Designing a minibinder against the phosphocarrier protein HPr

A site that mixes oily side chains with positive charges poses a chemical problem: a binder has to cover the nonpolar surface while leaving the charged and polar groups either water or a suitable partner. The bacterial phosphocarrier protein HPr presents such a site, spread over helices and loops. Nothing here has been measured, and both the structures and the effects on binding come from computation.

Target sequence: MSYTFEAVIKNKLGIHARIAALLVKTVNKYDAEAYIVFHGDKVNIKHLIDVISLSITQNSVVEINIYGKEAAQCSEELQQLIENSFGEMS

Starting binder sequence: SEERLRRLLRRIARRIVRYARLVNEGASPEARLRAFRRYAAAVIAFLRAYERIFGEPIALEKFEHVAEIGEGVRSEEGIEEAVDRIMRVLN

Folding the sequences together gives this model.
């Protein structure tokens, strides 16, 4: 099973340390592998340092690739988190 | 010494807090990206220094808490309090 979607990162601080940690936590819930693609770089979301190093700032467009037995569930939760700006209000 | 290594970690934590504020305050996309690169370097240095000092990678939940504290500062006066809170989380 594989899923791919694009998303806009609306958070003021972009994909900062808390967001990177939350992404790792989310993928770890599922029997799935997830990757984030930005400006030609593709990194495993579970690799915290690599995610932070992508330097994804506010209004960046990213592609998310998800594979595995629970890829559908992982993809749905990731999309919901991004749509809700990872719970950040300001 | 362990005290010296903890002081290093404290200095890095302060950089995380200061650069997170600069990303938030950046007037242009270019300024925010420049600040973010410095912020990212500081976060990476923190993760590596933590592992060197404590002999293991920081637990994800603890790192998330550190990050929450570091990104919440809105004034120069709040920086040292946030750094103190971060260091207490690490104990």
């Amino acid at each position: 099973m594989s899923y791919t979607f694009e998303a806009v990162i609306k958070n003021k601080l972009g994909i900062h340390a808390r967001i990177a940690a939350l992404l790792v936590k989310t993928v770890n819930k599922y029997d799935a592998e997830a990757y984030i693609v930005f400006h030609g770089d593709k990194v495993n979301i579970k690799h915290l340092i690599d995610v932070i190093s992508l330097s994804i700032t506010q209004n960046s467009v990213v592609e998310i690739n998800i594979y595995g037995k629970e890829a559908a569930q992982c993809s749905e939760e990731l999309q919901q988190l991004i749509e809700n700006s990872f719970g950040e209000m300001s | 010494s362990e005290e010296r290594l903890r002081r290093l970690l404290r200095r890095i934590a302060r950089r995380i807090v200061r650069y997170a504020r600069l990303v938030n305050e950046g007037a242009s996309p270019e300024a925010r990206l420049r600040a973010f690169r410095r912020y990212a370097a500081a976060v990476i240095a923190f993760l590596r220094a933590y592992e060197r000092i404590f002999g293991e990678p920081i637990a994800l939940e603890k790192f998330e808490h550190v990050a929450e504290i570091g990104e919440g500062v809105r004034s120069e006066e709040g920086i040292e309090e946030a750094v103190d809170r971060i260091m207490r989380v690490l104990n």

In the starting design, the binder's first helix meets target L13 through V23 and N24. Its second helix lays F36, Y39, V43, I44 and L47 across a surface running from target H16 and S55 to I49. On the third, L60 and F63 cover the area around target A21, and E64 forms a salt bridge with target K25. Each variant is made from the working design, meaning the best one so far, and is compared with it.

1. Q: What happens with L to V at position 33, in the binder's second helix, and A to I at position 67, in its third? A: The pair is predicted to be strongly deleterious and is dropped. Shortening L33 removes its faint contact with target S55 and T57. I67 sits against target A17 and R18, as alanine does. Elsewhere, the binder gains contact with target I49, I52 and S53, while its F36 loses target I15 and S55 and its N24 loses target L13. A bulkier residue at 67 may tilt the binder, but neither substitution is tested alone.

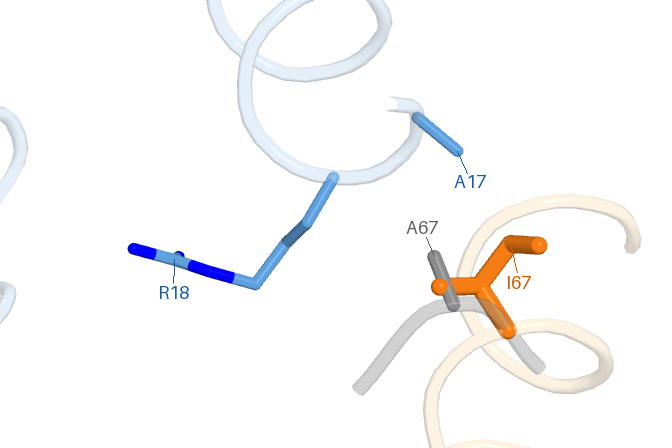
A to I at binder position 67 beside target A17 and R18, with the old side chain gray, the new one orange and the target residues blue. Dashes in these pictures mark polar contacts in a single prediction; a bond that most other predictions lack is treated as absent in the text.

2. Q: How does the binder respond to R to K at position 37, in the second helix, with I to V at position 86, in the fourth? A: The modelled interaction gets stronger, and this becomes the working design. K37 settles against target S55, which the arginine only grazes, while position 86 has no lasting contact with HPr before or after. Binder Y19 now reaches target L13 and binder V23 reaches target K12, although N24 and E64 let go of target L13 and A21, respectively. The gain could reflect a small change in how the helices sit, and it cannot be assigned to either substitution.

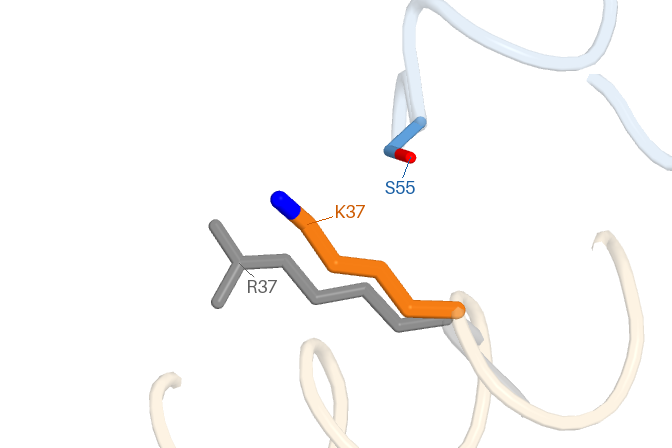
R to K at binder position 37, shown with target S55.

3. Q: What does I to Y at position 16, in the first helix, do? A: It is predicted to strengthen binding and is carried forward. Isoleucine hardly reaches target L13, whereas tyrosine rests against it. The longer, broader side chain plausibly covers this nonpolar loop residue better. Binder R32 also gains a hydrogen bond to target Q58 and binder I44 meets target S53. Binder L47 loses target L48, and binder E71 no longer lies near the like charge of target E88.

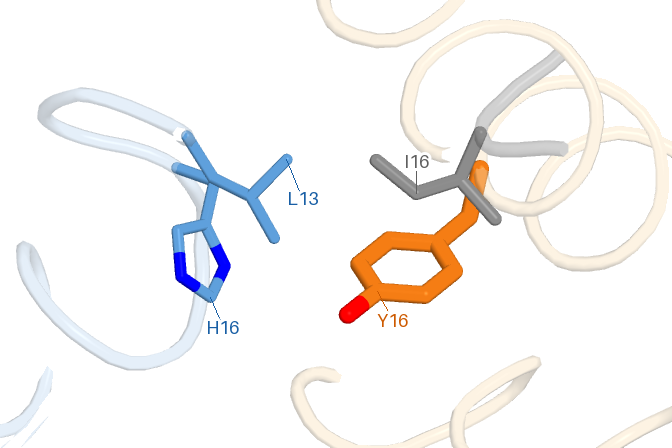
I to Y at binder position 16, with target L13 and H16.

4. Q: What follows from L to E at position 47, in the second helix? A: The substitution is predicted to be neutral, so the working design stays. Glutamate lies against target I49 just as leucine does, though binder I44 loses target I52 and S53. Perhaps the carbon stem of glutamate supplies the contact while its charge remains in water.

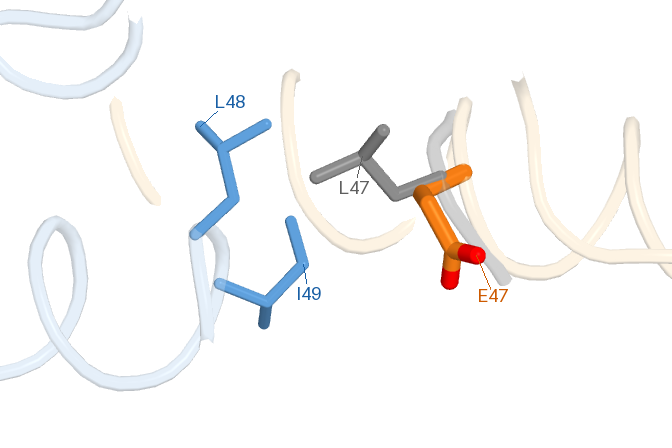
L to E at binder position 47, near target L48 and I49.

5. Q: How do R to E at position 7 and N to D at position 24, both in the first helix, fare? A: The calculation shows no real preference, and neither is kept. Position 7 has no stable contact with HPr in either form, and D24 gives up the asparagine's glancing contact with target K12. The added negative charges seem to find no partner on the target.

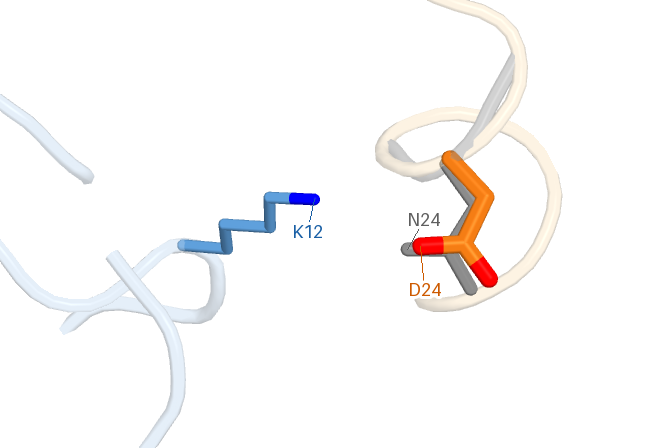
N to D at binder position 24, with target K12.

6. Q: What about Y to F at position 19, in the first helix, together with L to I at position 33? A: The modelled interaction is about as strong as before, and the working design stands. Lacking the hydroxyl, F19 loses the hydrogen bond to the backbone of target L13, but its ring stays against that leucine. I33 skims target T57, where L33 skims both S55 and T57. The result suggests that this hydrogen bond adds little, perhaps because water can satisfy the same backbone group.

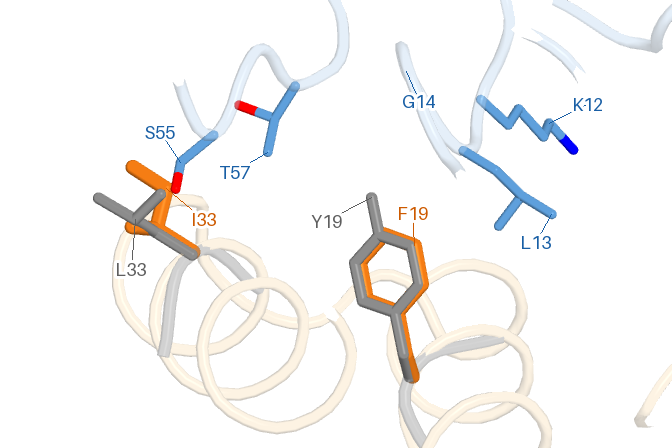
Y to F at binder position 19 and L to I at position 33, with target K12, L13, G14, S55 and T57.

7. Q: What is the effect of F to L at position 36 with K to R at position 37, neighbours in the second helix? A: This variant matches the working design in silico and is not adopted. L36 keeps target S55 and T57 but loses the ring's reach to I15 and H16, and R37 only brushes target S55. The contacts do not explain why these losses carry no evident cost.

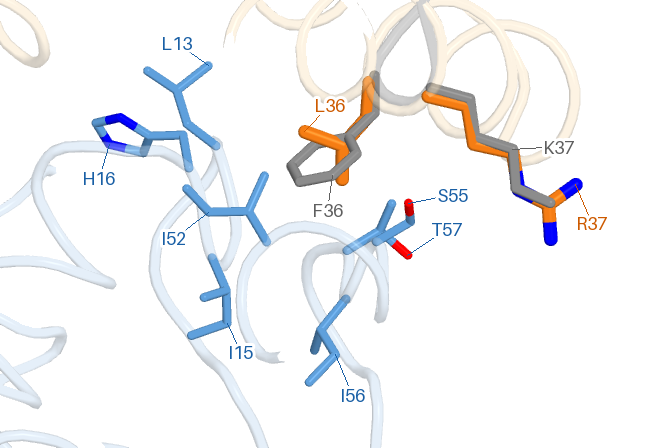
F to L at binder position 36 and K to R at position 37, with target residues including I15, H16, S55 and T57.

8. Q: What if N to D at position 24 is paired with K to M at position 37? A: Predicted binding is essentially unchanged, and the pair is left behind. D24 again loses the light touch on target K12, and the uncharged M37 meets target S55 more loosely than lysine does. A positive charge at binder position 37 therefore appears dispensable.

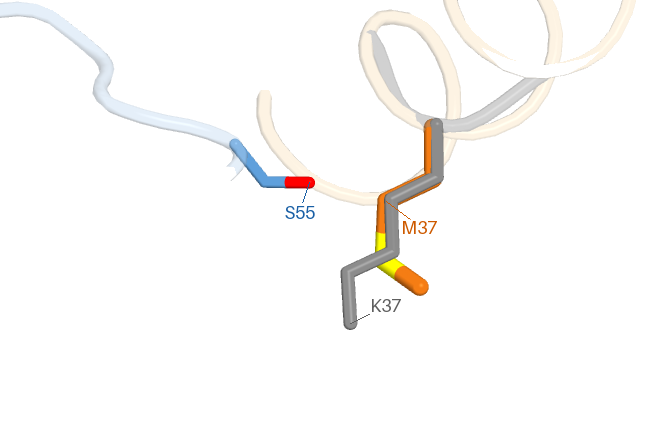
K to M at binder position 37, beside target S55.

9. Q: How does Y to K at position 19 fare on its own? A: It is disfavored by the calculation, so tyrosine stays. Lysine preserves the hydrogen bond to the backbone of target L13 but no longer nestles against that residue. Binder R32 and K37 also lose target Q58 and S55, respectively, and new contacts elsewhere with target L13, I52 and I56 do not compensate. Compare variant 6, where keeping the ring without the hydrogen bond is tolerated. The likely lesson is that the ring's nonpolar contact matters more.

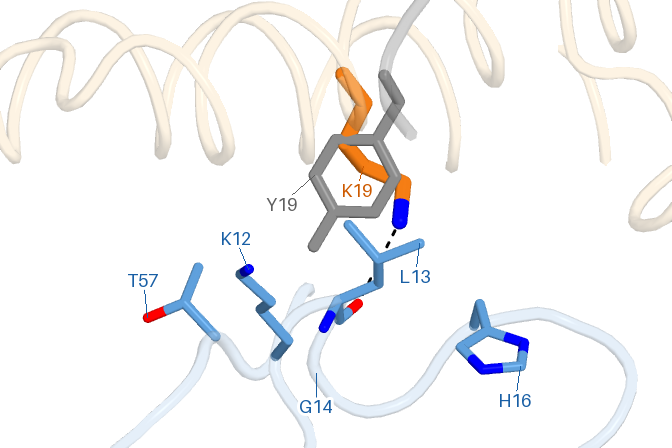
Y to K at binder position 19, with target K12, L13, G14, H16 and T57.

10. Q: What comes of K to Q at position 37 and I to V at position 44, both in the second helix? A: Together they are predicted to be neutral and are not retained. Q37 makes only marginal contact with target S55. The shorter V44 holds on to target I49 but gives up I52 and S53. As in variant 4, reaching those residues from position 44 seems optional.

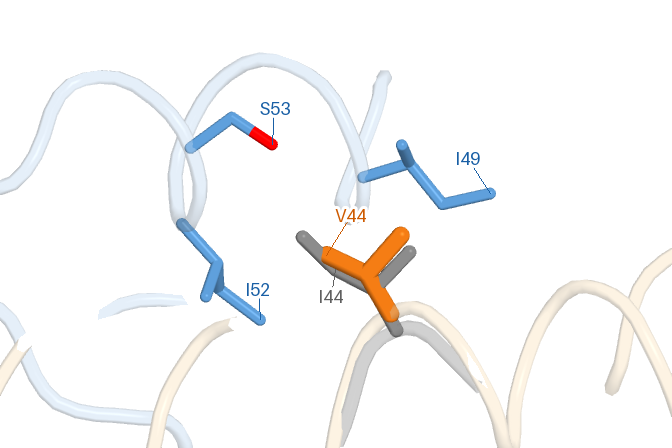
I to V at binder position 44, with target I49, I52 and S53.

11. Q: What happens when F to L at position 36 accompanies A to W at position 40, one helical turn away? A: The variant underperforms in silico and is set aside. A40 scarcely meets target I52, whereas W40 presses against H16, A17 and I52 and donates a hydrogen bond to the I52 backbone. Binder Y16 gains target H16, but L36 retains only target S55, and binder R32 and I44 lose target Q58 and S53, respectively. Since L36 is tolerated in variant 7, crowding by tryptophan is a reasonable suspicion, though W40 is never tested alone. New contacts need not mean a better fit.

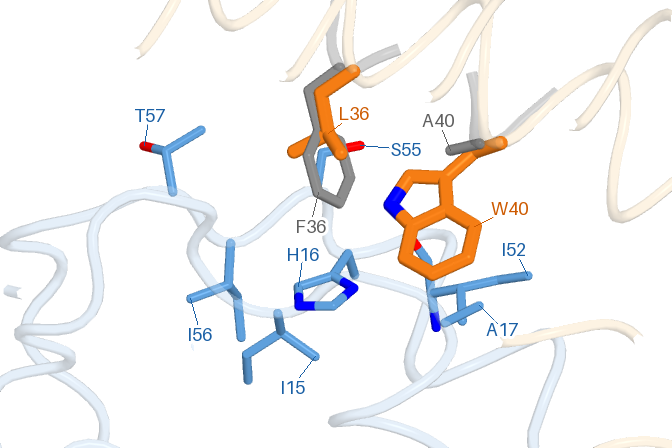
F to L at binder position 36 and A to W at position 40, with target residues including H16, A17, I52 and S55.

12. Q: What does L to W at position 60, in the third helix, bring? A: The modelled interaction holds about level, and leucine remains. W60 touches target V24 and K25 but loses the leucine's contact with A21. Binder V43 and L47 gain target I52 and L48, while the salt bridges from binder E64 to target K25 and from binder E71 to target R18 disappear. Nonpolar gains may offset the electrostatic losses.

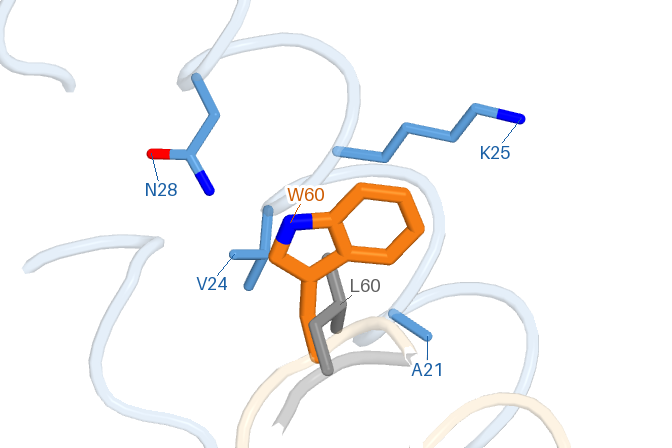
L to W at binder position 60, with target A21, V24, K25 and N28.

13. Q: How about A to V at position 20, in the first helix, plus R to I at position 32, in the second? A: The pair is neither favored nor disfavored by the calculation, and it is not taken up. V20 makes fuller contact with target L13 than alanine does, while I32 cannot form the arginine's hydrogen bond to target Q58. These effects might cancel, or both might be small.

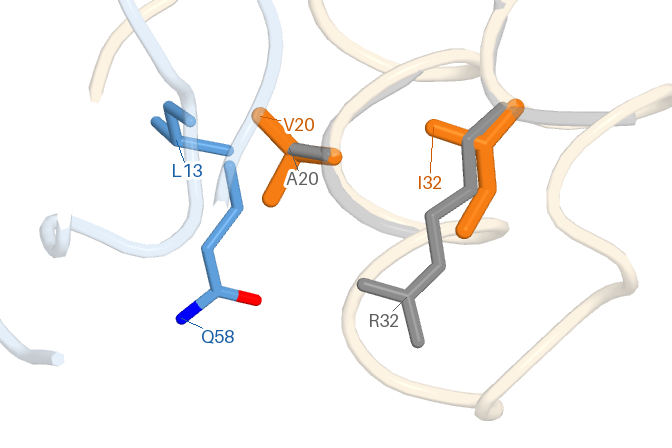
A to V at binder position 20 and R to I at position 32, with target L13 and Q58.

14. Q: What results from R to E at position 14, in the first helix, and S to D at position 75, in a loop? A: The predicted effect is neutral, leaving the working design in place. Neither position engages HPr before or after. Binder R48 gains contact with target I49, and binder E71 comes near the like-charged target E88. As in variant 5, extra negative charge away from the interface seems to matter little.

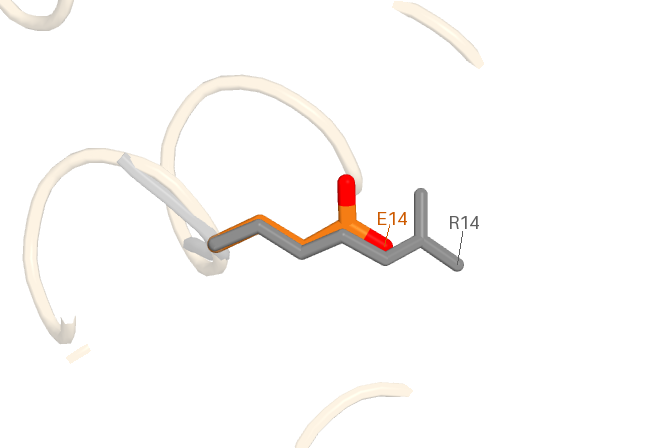
R to E at binder position 14, with no target residue close enough to be drawn.

15. Q: What does E to D at position 71, in a binder loop, change? A: The variant performs on a par with the working design in silico, and glutamate is kept. Aspartate carries the same charge on a shorter side chain and loses the salt bridge to target R18. That pairing may be worth little because water competes well for both charges.

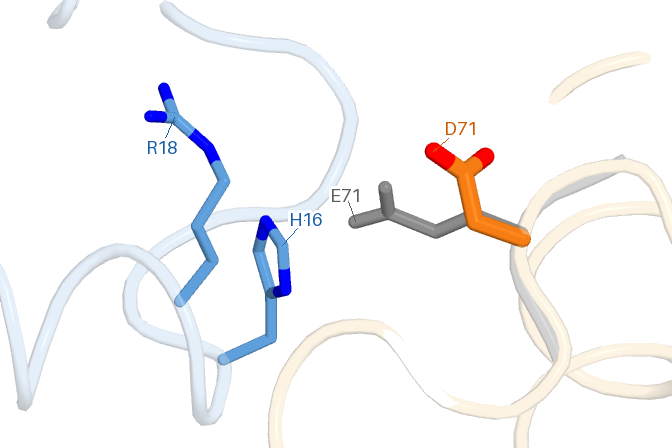
E to D at binder position 71, with target H16 and R18.

16. Q: How does L to I at position 33 combine with E to N at position 71? A: Binding is predicted to stay about the same, and the pair is not carried forward. I33 keeps a faint contact with target T57 and loses the one with S55. The uncharged N71 gives up the salt bridge to target R18 and finds no steady replacement, which supports the reading of variant 15.

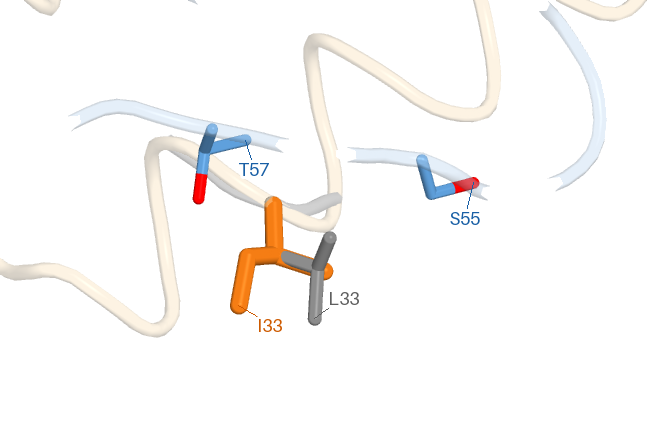
L to I at binder position 33, with target S55 and T57.

The best design overall is variant 3, which carries I to Y at position 16, R to K at position 37 and I to V at position 86. It outperforms the starting design in silico by a wide margin, and its interface is predicted with confidence.

Final binder sequence: SEERLRRLLRRIARRYVRYARLVNEGASPEARLRAFKRYAAAVIAFLRAYERIFGEPIALEKFEHVAEIGEGVRSEEGIEEAVDRVMRVLN

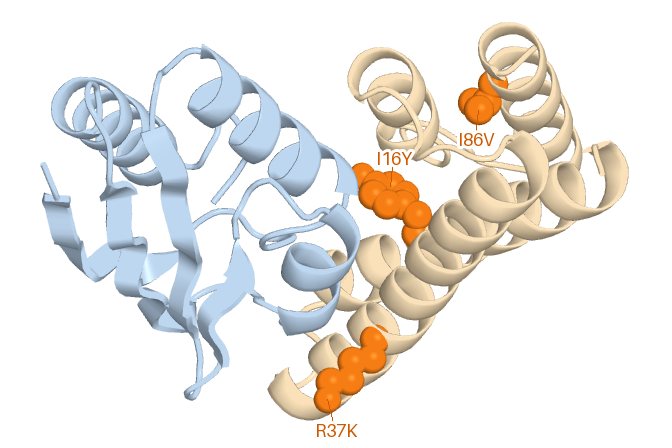
The whole final complex, with the target pale blue, the binder pale orange and the side chains that differ from the start as orange spheres.

The predictions most clearly favor aromatic cover for target L13: tyrosine over isoleucine at binder position 16, and tyrosine or phenylalanine over lysine at 19, with V23 alongside. The middle of the modelled interface rests on binder F36, Y39, V43, I44, L60 and F63, which present a largely nonpolar face to the region around target H16, A17, A21 and I49. Leucine at 36, valine at 44 and tryptophan at 60 can be accommodated, while positions 39, 43 and 63 are untested. The calculation is more permissive about the polar contacts from binder positions 32, 37 and 71, and about charge away from the site. It disfavors the variants that put bulk at binder positions 40 and 67, so alanine is the safer choice at both, bearing in mind that each is enlarged only alongside another substitution.